Researcher: The target is a PIN domain-containing protein from Alphaproteobacteria: MKLLLDTHALLWWLSDDPRLEQQARALIANPHTSVLASAVSLWEIVVKVRIGKLDAEIDAIVKAIEQQGFTILPIDPAHLTALAGLQRLPDHRDPFDHLLIAQALAEGATLMSEDRNMPRYPVTLLTCTDGPG

The starting design is a 92-residue minibinder: SEVERLKEEIRRVLERIKEKLKKQKLSEEEKERAREFFEVAYEATRIIEDEEVLREILIHFRRAPKAGNLMRVIDIVKEMLEEKLEEERRRR

A model of the two together, with the target as the first chain:
Amino acid sequence: MKLLLDTHALLWWLSDDPRLEQQARALIANPHTSVLASAVSLWEIVVKVRIGKLDAEIDAIVKAIEQQGFTILPIDPAHLTALAGLQRLPDHRDPFDHLLIAQALAEGATLMSEDRNMPRYPVTLLTCTDGPG
Amino acid sequence: SEVERLKEEIRRVLERIKEKLKKQKLSEEEKERAREFFEVAYEATRIIEDEEVLREILIHFRRAPKAGNLMRVIDIVKEMLEEKLEEERRRR
Repeated sequence: MKLLLDTHALLWWLSDDPRLEQQARALIANPHTSVLASAVSLWEIVVKVRIGKLDAEIDAIVKAIEQQGFTILPIDPAHLTALAGLQRLPDHRDPFDHLLIAQALAEGATLMSEDRNMPRYPVTLLTCTDGPG
Repeated sequence: SEVERLKEEIRRVLERIKEKLKKQKLSEEEKERAREFFEVAYEATRIIEDEEVLREILIHFRRAPKAGNLMRVIDIVKEMLEEKLEEERRRR
């Protein structure tokens, strides 16, 4: 299984945040799961730190990603081609989300996200919470 | 050596996993599965000398305690270790 974590899922995993629940955590911990962490998420983290919306050390996050054996996924031209073809939803304006969705589509990866906008796109999606049942 | 450094780090992570499991209420069946896991894990750590394999083992041992419920992944991680042991024995 190829699994791309969105920025929140990534940070919740690294910080042991309970908002990432048991089913999602078991998938990430499974040795058969190829886990991707996007350069797009690192860029988003740096932006949020610079504008005071997140307190984080980017070098520590990169080291933690590597220690977890996650593949850092760069931005490939194929990802940008997929982004160019992505339908624009006027009330979903987050450019980090758009590129993460495009990367998931181009890589044939499942996107792990709790964001309510993700189901509006043709991405294979897994949630961070266990749900009602 | 780098091999010895990796083995020392793996042993430290294994002790943290053991401590976490001691705080859980495990059934007798779950206790037996955990015992079997640690037997394989300590043997794999002792026998394997390939740096890349040890790094891969360490990655999965760092992920496992973050699983929330370690018992959900313990058998799969044990199977991975058994494959690595078989590969190491075949090389020798």

Where do they meet?

Modeller: Every structure and binding verdict here comes from computation, not experiment. On binder helix 3, Arg63 lies against target Trp13, Ala29 and Phe70 and hydrogen-bonds to the target backbone at Gln68 and Gly69. Binder Lys66 forms a salt bridge with target Asp16. On helix 4, binder Ile76, Val77 and Met80 gather around target Pro31.

Researcher: Does swapping the binder's asparagine 69 to aspartate and arginine 72 to leucine improve binding?

Modeller: No, predicted binding stays about the same. Leu72 rests against target Gln22 and Ala26, which arginine only grazed, while binder position 69 still just brushes Gln22. The starting design remains the current lead.

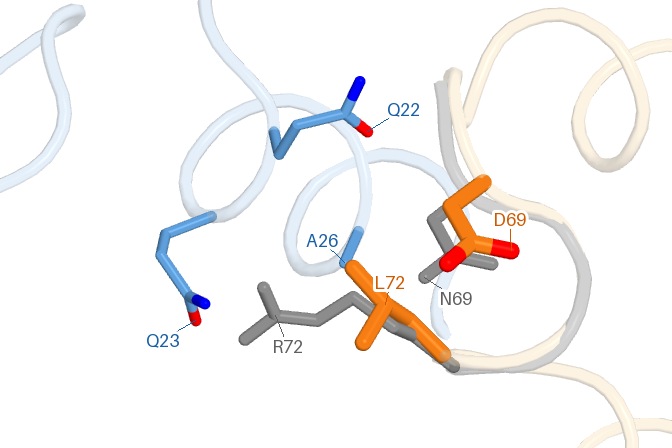
Arginine 72 to leucine and asparagine 69 to aspartate, with old side chains gray, new ones orange, and target Gln22, Gln23 and Ala26 blue. Only one of the repeated predictions is pictured each time, with dashes for its possible hydrogen bonds; only those that persist from model to model count as bonds in the text.

Researcher: Is lysine 66 to arginine, with asparagine 69 to phenylalanine, favourable or unfavourable?

Modeller: Strongly unfavourable, by prediction. Arg66 keeps the salt bridge and lysine's hydrogen bonds to the backbone of target Trp13 and Leu14, but loses contact with target Gln68. Phe69 hardly reaches the target. These modest changes don't explain so large a drop.

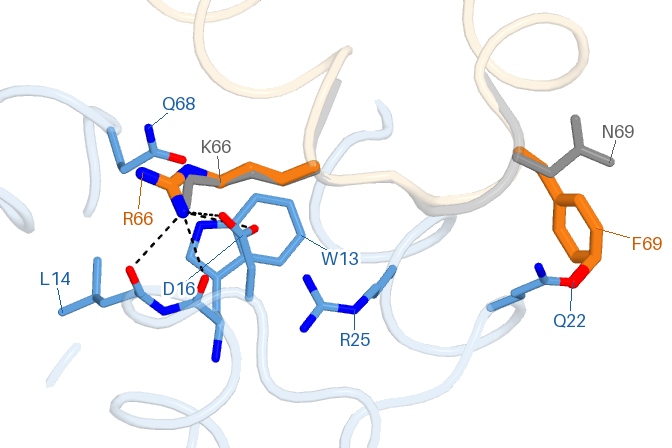
Lysine 66 to arginine and asparagine 69 to phenylalanine, near target Trp13, Asp16 and Gln22.

Researcher: Would I regret ordering arginine 62 to tyrosine with alanine 67 to glutamine?

Modeller: Probably; predicted binding gets far worse, and the mutant cannot be placed reliably. Arg62 lay against target Gln67, while binder Ala67 sat close to target Arg25, Ala26 and Ala29. Glutamine may crowd that space, though either swap could be responsible.

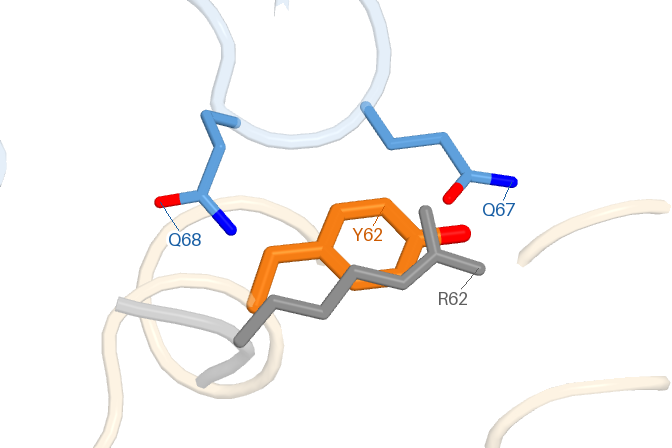
Arginine 62 to tyrosine, beside target Gln67 and Gln68.

Researcher: How do histidine 60 to tyrosine and arginine 62 to phenylalanine alter the interaction?

Modeller: The modelled interaction is diminished. Tyr60 still meets target Pro31, and Phe62 still meets target Gln67, adding a hydrogen bond from its backbone to target Gln68. The contacts don't explain the loss; perhaps flexible, charged arginine suits these polar neighbours better.

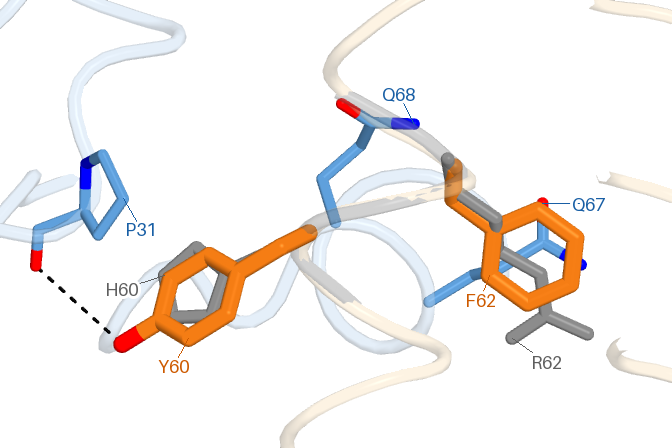
Arginine 62 to phenylalanine and histidine 60 to tyrosine, with target Pro31, Gln67 and Gln68.

Researcher: Does binding survive histidine 60 to asparagine and arginine 72 to proline?

Modeller: Yes, it is predicted to stay intact. Asn60 keeps the contact with target Pro31, Pro72 gives up only marginal contacts, and binder Asn69 gains a backbone hydrogen bond to target Gln22. With no clear gain, the current lead stands.

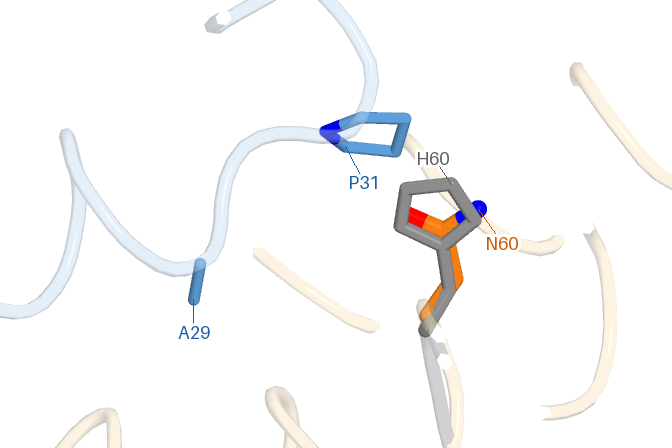
Histidine 60 to asparagine, near target Ala29 and Pro31.

Researcher: Does histidine 60 to serine, with isoleucine 76 to alanine, make it bind better?

Modeller: Yes, predicted binding goes up. Ser60 only skims target Pro31, while Ala76 keeps that contact and lets go of target Asn30. Binder Arg63 gains a hydrogen bond to the backbone of target Thr33. Smaller side chains may let the binder settle better, though neither swap can be credited alone. This mutant becomes the current lead.

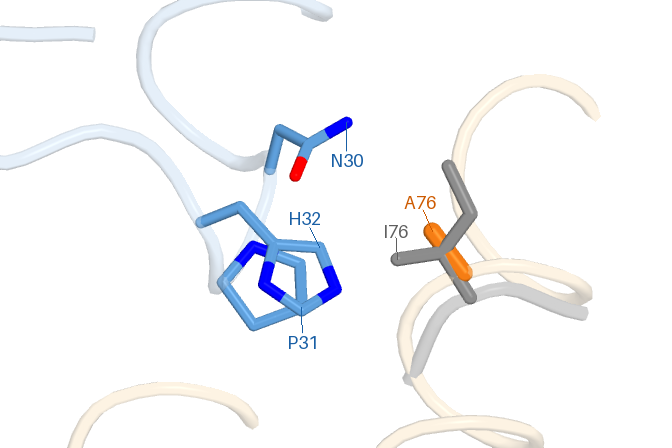
Isoleucine 76 to alanine, beside target Asn30, Pro31 and His32.

Researcher: Is arginine 62 to isoleucine, with alanine 76 to glycine, favourable or unfavourable?

Modeller: Very unfavourable in the prediction. Ile62 loses arginine's hydrogen bond to the backbone of target Gln67 and most of its packing. Gly76 scarcely reaches target Pro31, and glycine may also loosen the helix.

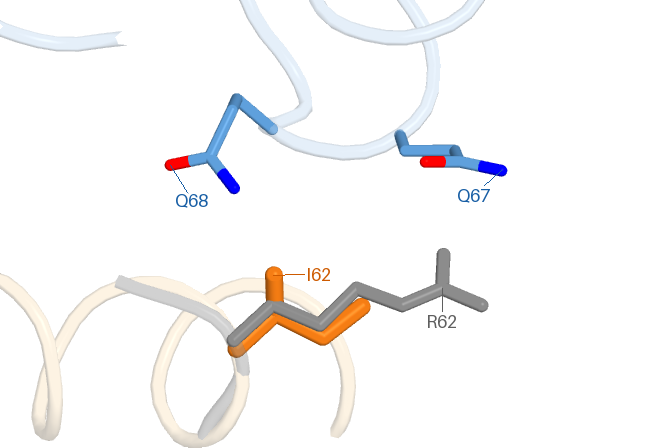
Arginine 62 to isoleucine, with target Gln67 and Gln68.

Researcher: Is arginine 63 to leucine an order I'd regret?

Modeller: Probably; computed binding is far worse, with no dependable bound arrangement. In the current lead, Arg63 lies against target Trp13, Ala29 and Phe70 and hydrogen-bonds to the backbone of target Ile28, Thr33, Gln68 and Gly69. Leucine's shorter, nonpolar side chain cannot make those bonds, which likely explains the loss.

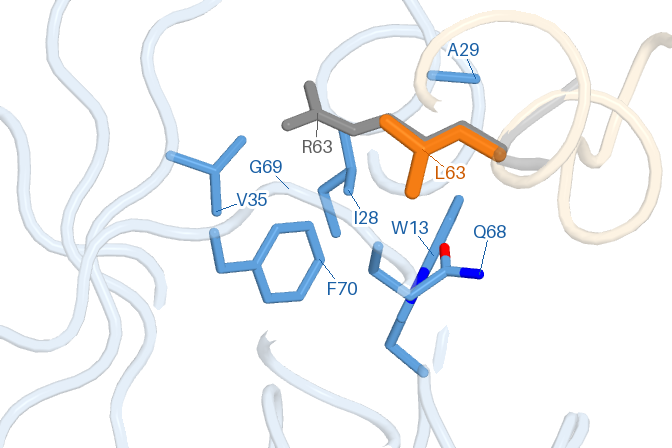
Arginine 63 to leucine, laid onto the earlier design's pose, among target Trp13, Ile28, Gln68, Gly69 and Phe70.

Researcher: What do asparagine 69 to glutamine and valine 77 to alanine do to the interaction?

Modeller: They are predicted to diminish it. Gln69, like asparagine, only brushes target Gln22. Ala77 largely loses valine's contact with target Pro31, so reduced nonpolar packing is the likelier cause.

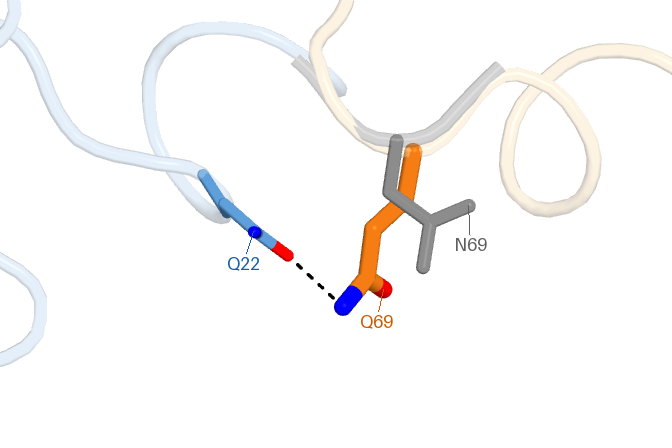
Asparagine 69 to glutamine, near target Gln22.

Researcher: Does binding survive alanine 64 to methionine intact?

Modeller: Yes, and it is predicted to improve. Alanine grazed target Ala29, and methionine makes no lasting target contact, so the effect seems indirect. Binder Asn69 gains a backbone hydrogen bond to target Gln22, and binder Arg72 settles against target Gln22 and Ala26. Methionine may adjust how the binder's helices sit together. It joins the current lead.

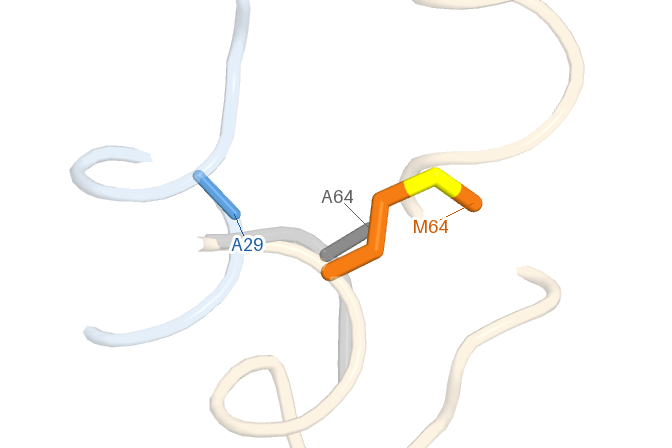
Alanine 64 to methionine, with target Ala29.

Researcher: Do alanine 41 to glycine and valine 77 to methionine improve binding?

Modeller: No, the mutant is expected to bind worse. Met77 still meets target Pro31, but binder Arg72 loses contact with target Gln22. Position 41 lies off the interface on helix 2. Glycine might destabilize that helix, or methionine might fit less neatly than valine.

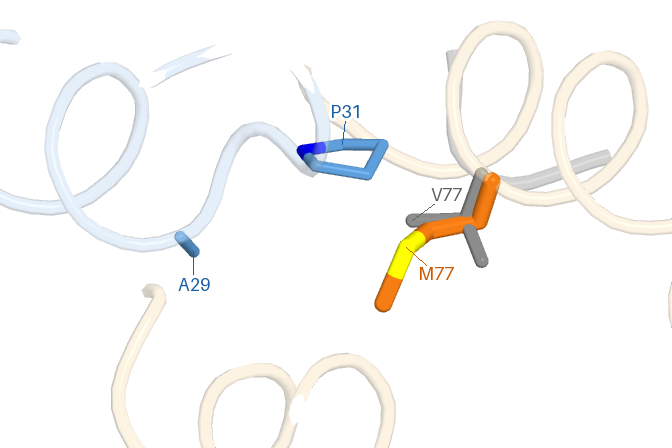
Valine 77 to methionine, beside target Ala29 and Pro31.

Researcher: Are alanine 67 to leucine and alanine 76 to leucine favourable or unfavourable together?

Modeller: Strongly unfavourable, as modelled. Leu67 presses against target Arg25, Ala26 and Ala29, which alanine only skimmed, and Leu76 keeps the contact with target Pro31. The extra bulk may hold the helices away from their best fit, despite the added contact.

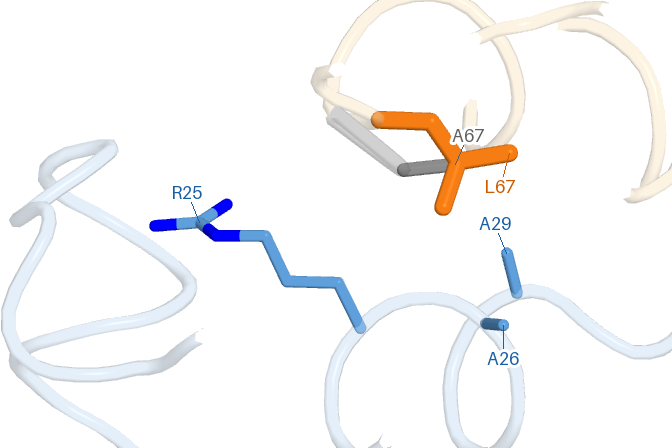
Alanine 67 to leucine, with target Arg25, Ala26 and Ala29.

Researcher: Would I regret ordering arginine 62 to serine with lysine 66 to methionine?

Modeller: Probably; predicted binding falls sharply. Met66 still lies against target Trp13, but without a charged tip it loses the salt bridge to target Asp16 and the bonds to the backbone of target Trp13 and Leu14. Ser62 also loses the packing against target Gln67, so both may contribute.

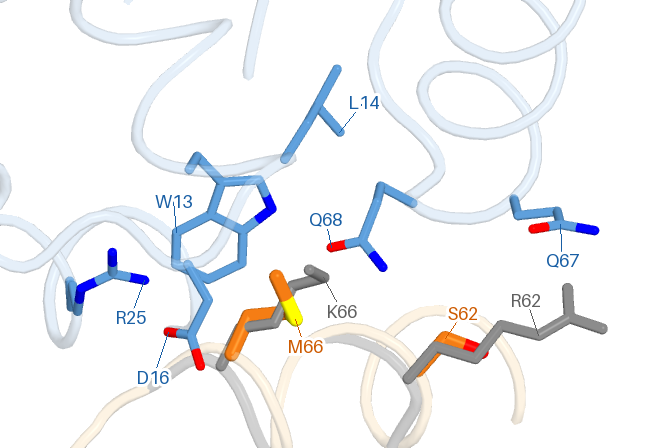
Lysine 66 to methionine and arginine 62 to serine, near target Trp13, Leu14, Asp16 and Gln67.

Researcher: How do isoleucine 59 to threonine and arginine 63 to asparagine change the interaction?

Modeller: The computed interaction is greatly diminished. Position 59 shifts from target Gly69 to Gln68. Asn63 keeps the bond to target Gln68 but loses those to target Ile28, Thr33 and Gly69, and binder Lys66 loses its bond to target Leu14. Asparagine is polar but probably too short to span this site.

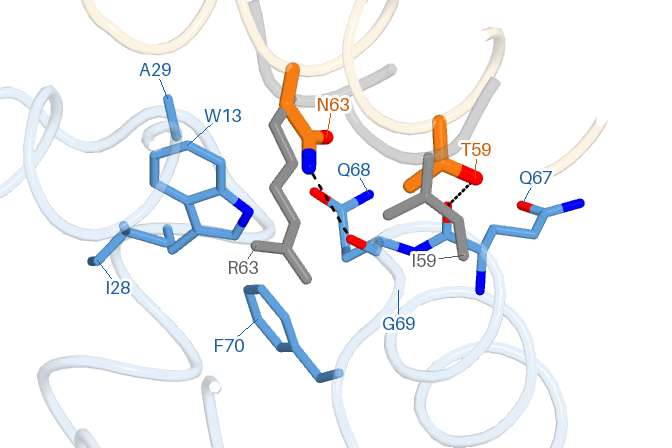
Arginine 63 to asparagine and isoleucine 59 to threonine, among target Trp13, Ile28, Gln68 and Gly69.

Researcher: Does binding survive arginine 72 to asparagine?

Modeller: Yes, essentially intact in the prediction. Asn72 only grazes target Gln22 and Ala26, where arginine rested, suggesting that arginine's packing there adds little. The current lead stays.

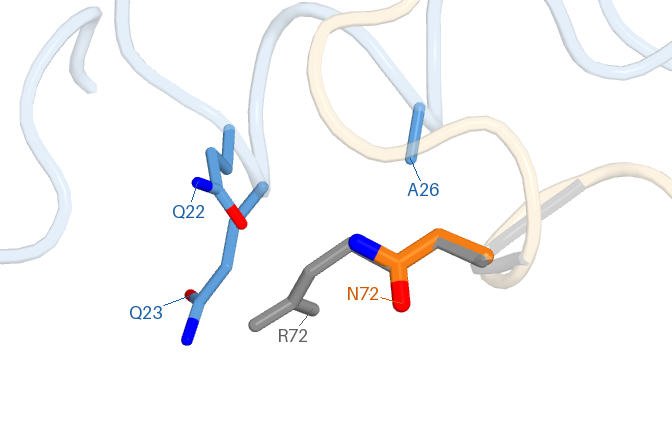
Arginine 72 to asparagine, beside target Gln22, Gln23 and Ala26.

Researcher: Does valine 13 to leucine, with arginine 72 to leucine, make it bind better?

Modeller: Yes, modelled binding goes up. Binder position 13 stays off the interface, and Leu72 keeps the contacts with target Gln22 and Ala26. Binder Arg62 gains a hydrogen bond to the backbone of target Gln67, binder Asn69 trades its bond to target Gln22 for packing, and binder Val73 leaves target Ala26. Leu72 brought no gain earlier alongside Asp69, so the benefit may depend on Leu13 or the surrounding sequence. Both swaps join the current lead.

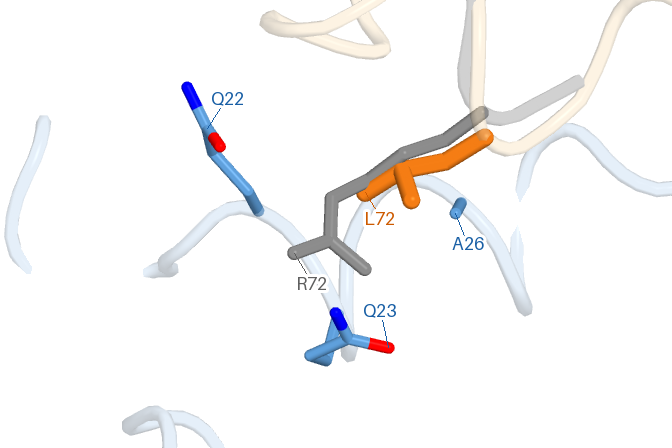
Arginine 72 to leucine, with target Gln22, Gln23 and Ala26.

Researcher: Is lysine 66 to glutamate, with valine 77 to threonine, favourable or unfavourable?

Modeller: Heavily unfavourable, by prediction. Glu66 puts a negative charge beside target Asp16, replacing the salt bridge with likely repulsion, and loses the bonds to the backbone of target Trp13 and Leu14. The more polar Thr77 also draws back from target Pro31.

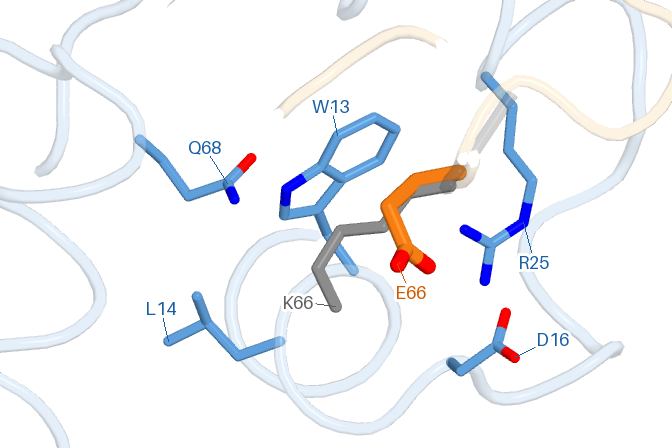
Lysine 66 to glutamate, near target Trp13, Leu14 and Asp16.

Researcher: Which design comes out best overall?

Modeller: The one carrying valine 13 to leucine, histidine 60 to serine, alanine 64 to methionine, arginine 72 to leucine and isoleucine 76 to alanine. It is predicted to bind far better than the start, with a confidently modelled interface. Its sequence is: SEVERLKEEIRRLLERIKEKLKKQKLSEEEKERAREFFEVAYEATRIIEDEEVLREILISFRRMPKAGNLMLVIDAVKEMLEEKLEEERRRR

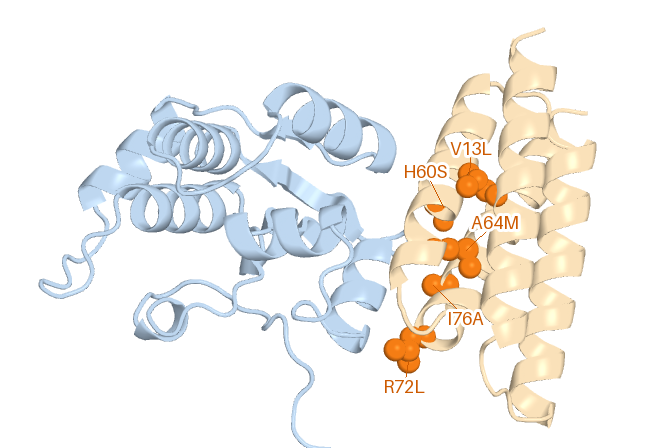
The whole final complex, with the target pale blue, the binder pale orange and the side chains that differ from the start as orange spheres.

Researcher: So what does this target want from a binder?

Modeller: The predictions favor long, positively charged side chains on binder helix 3. Arg63 has the clearest support, lying against the target's aromatic rings while bonding to its backbone. Lys66 pairs with target Asp16, and Arg62 meets target Gln67. Every mutant replacing either of these fares worse, though each carries another swap.

On helix 4, they favor nonpolar side chains: Ala76, Val77 and the unvaried Met80 around target Pro31, with Val73 against target Ala29. Binder position 72 is tolerant, and positions without steady contact, such as 64, can still help.

They argue against shortening binder Arg63 and, on the evidence of paired swaps, against a neutral or negative residue at 66, bulk at 67, glycine or leucine at 76, and replacing Val77.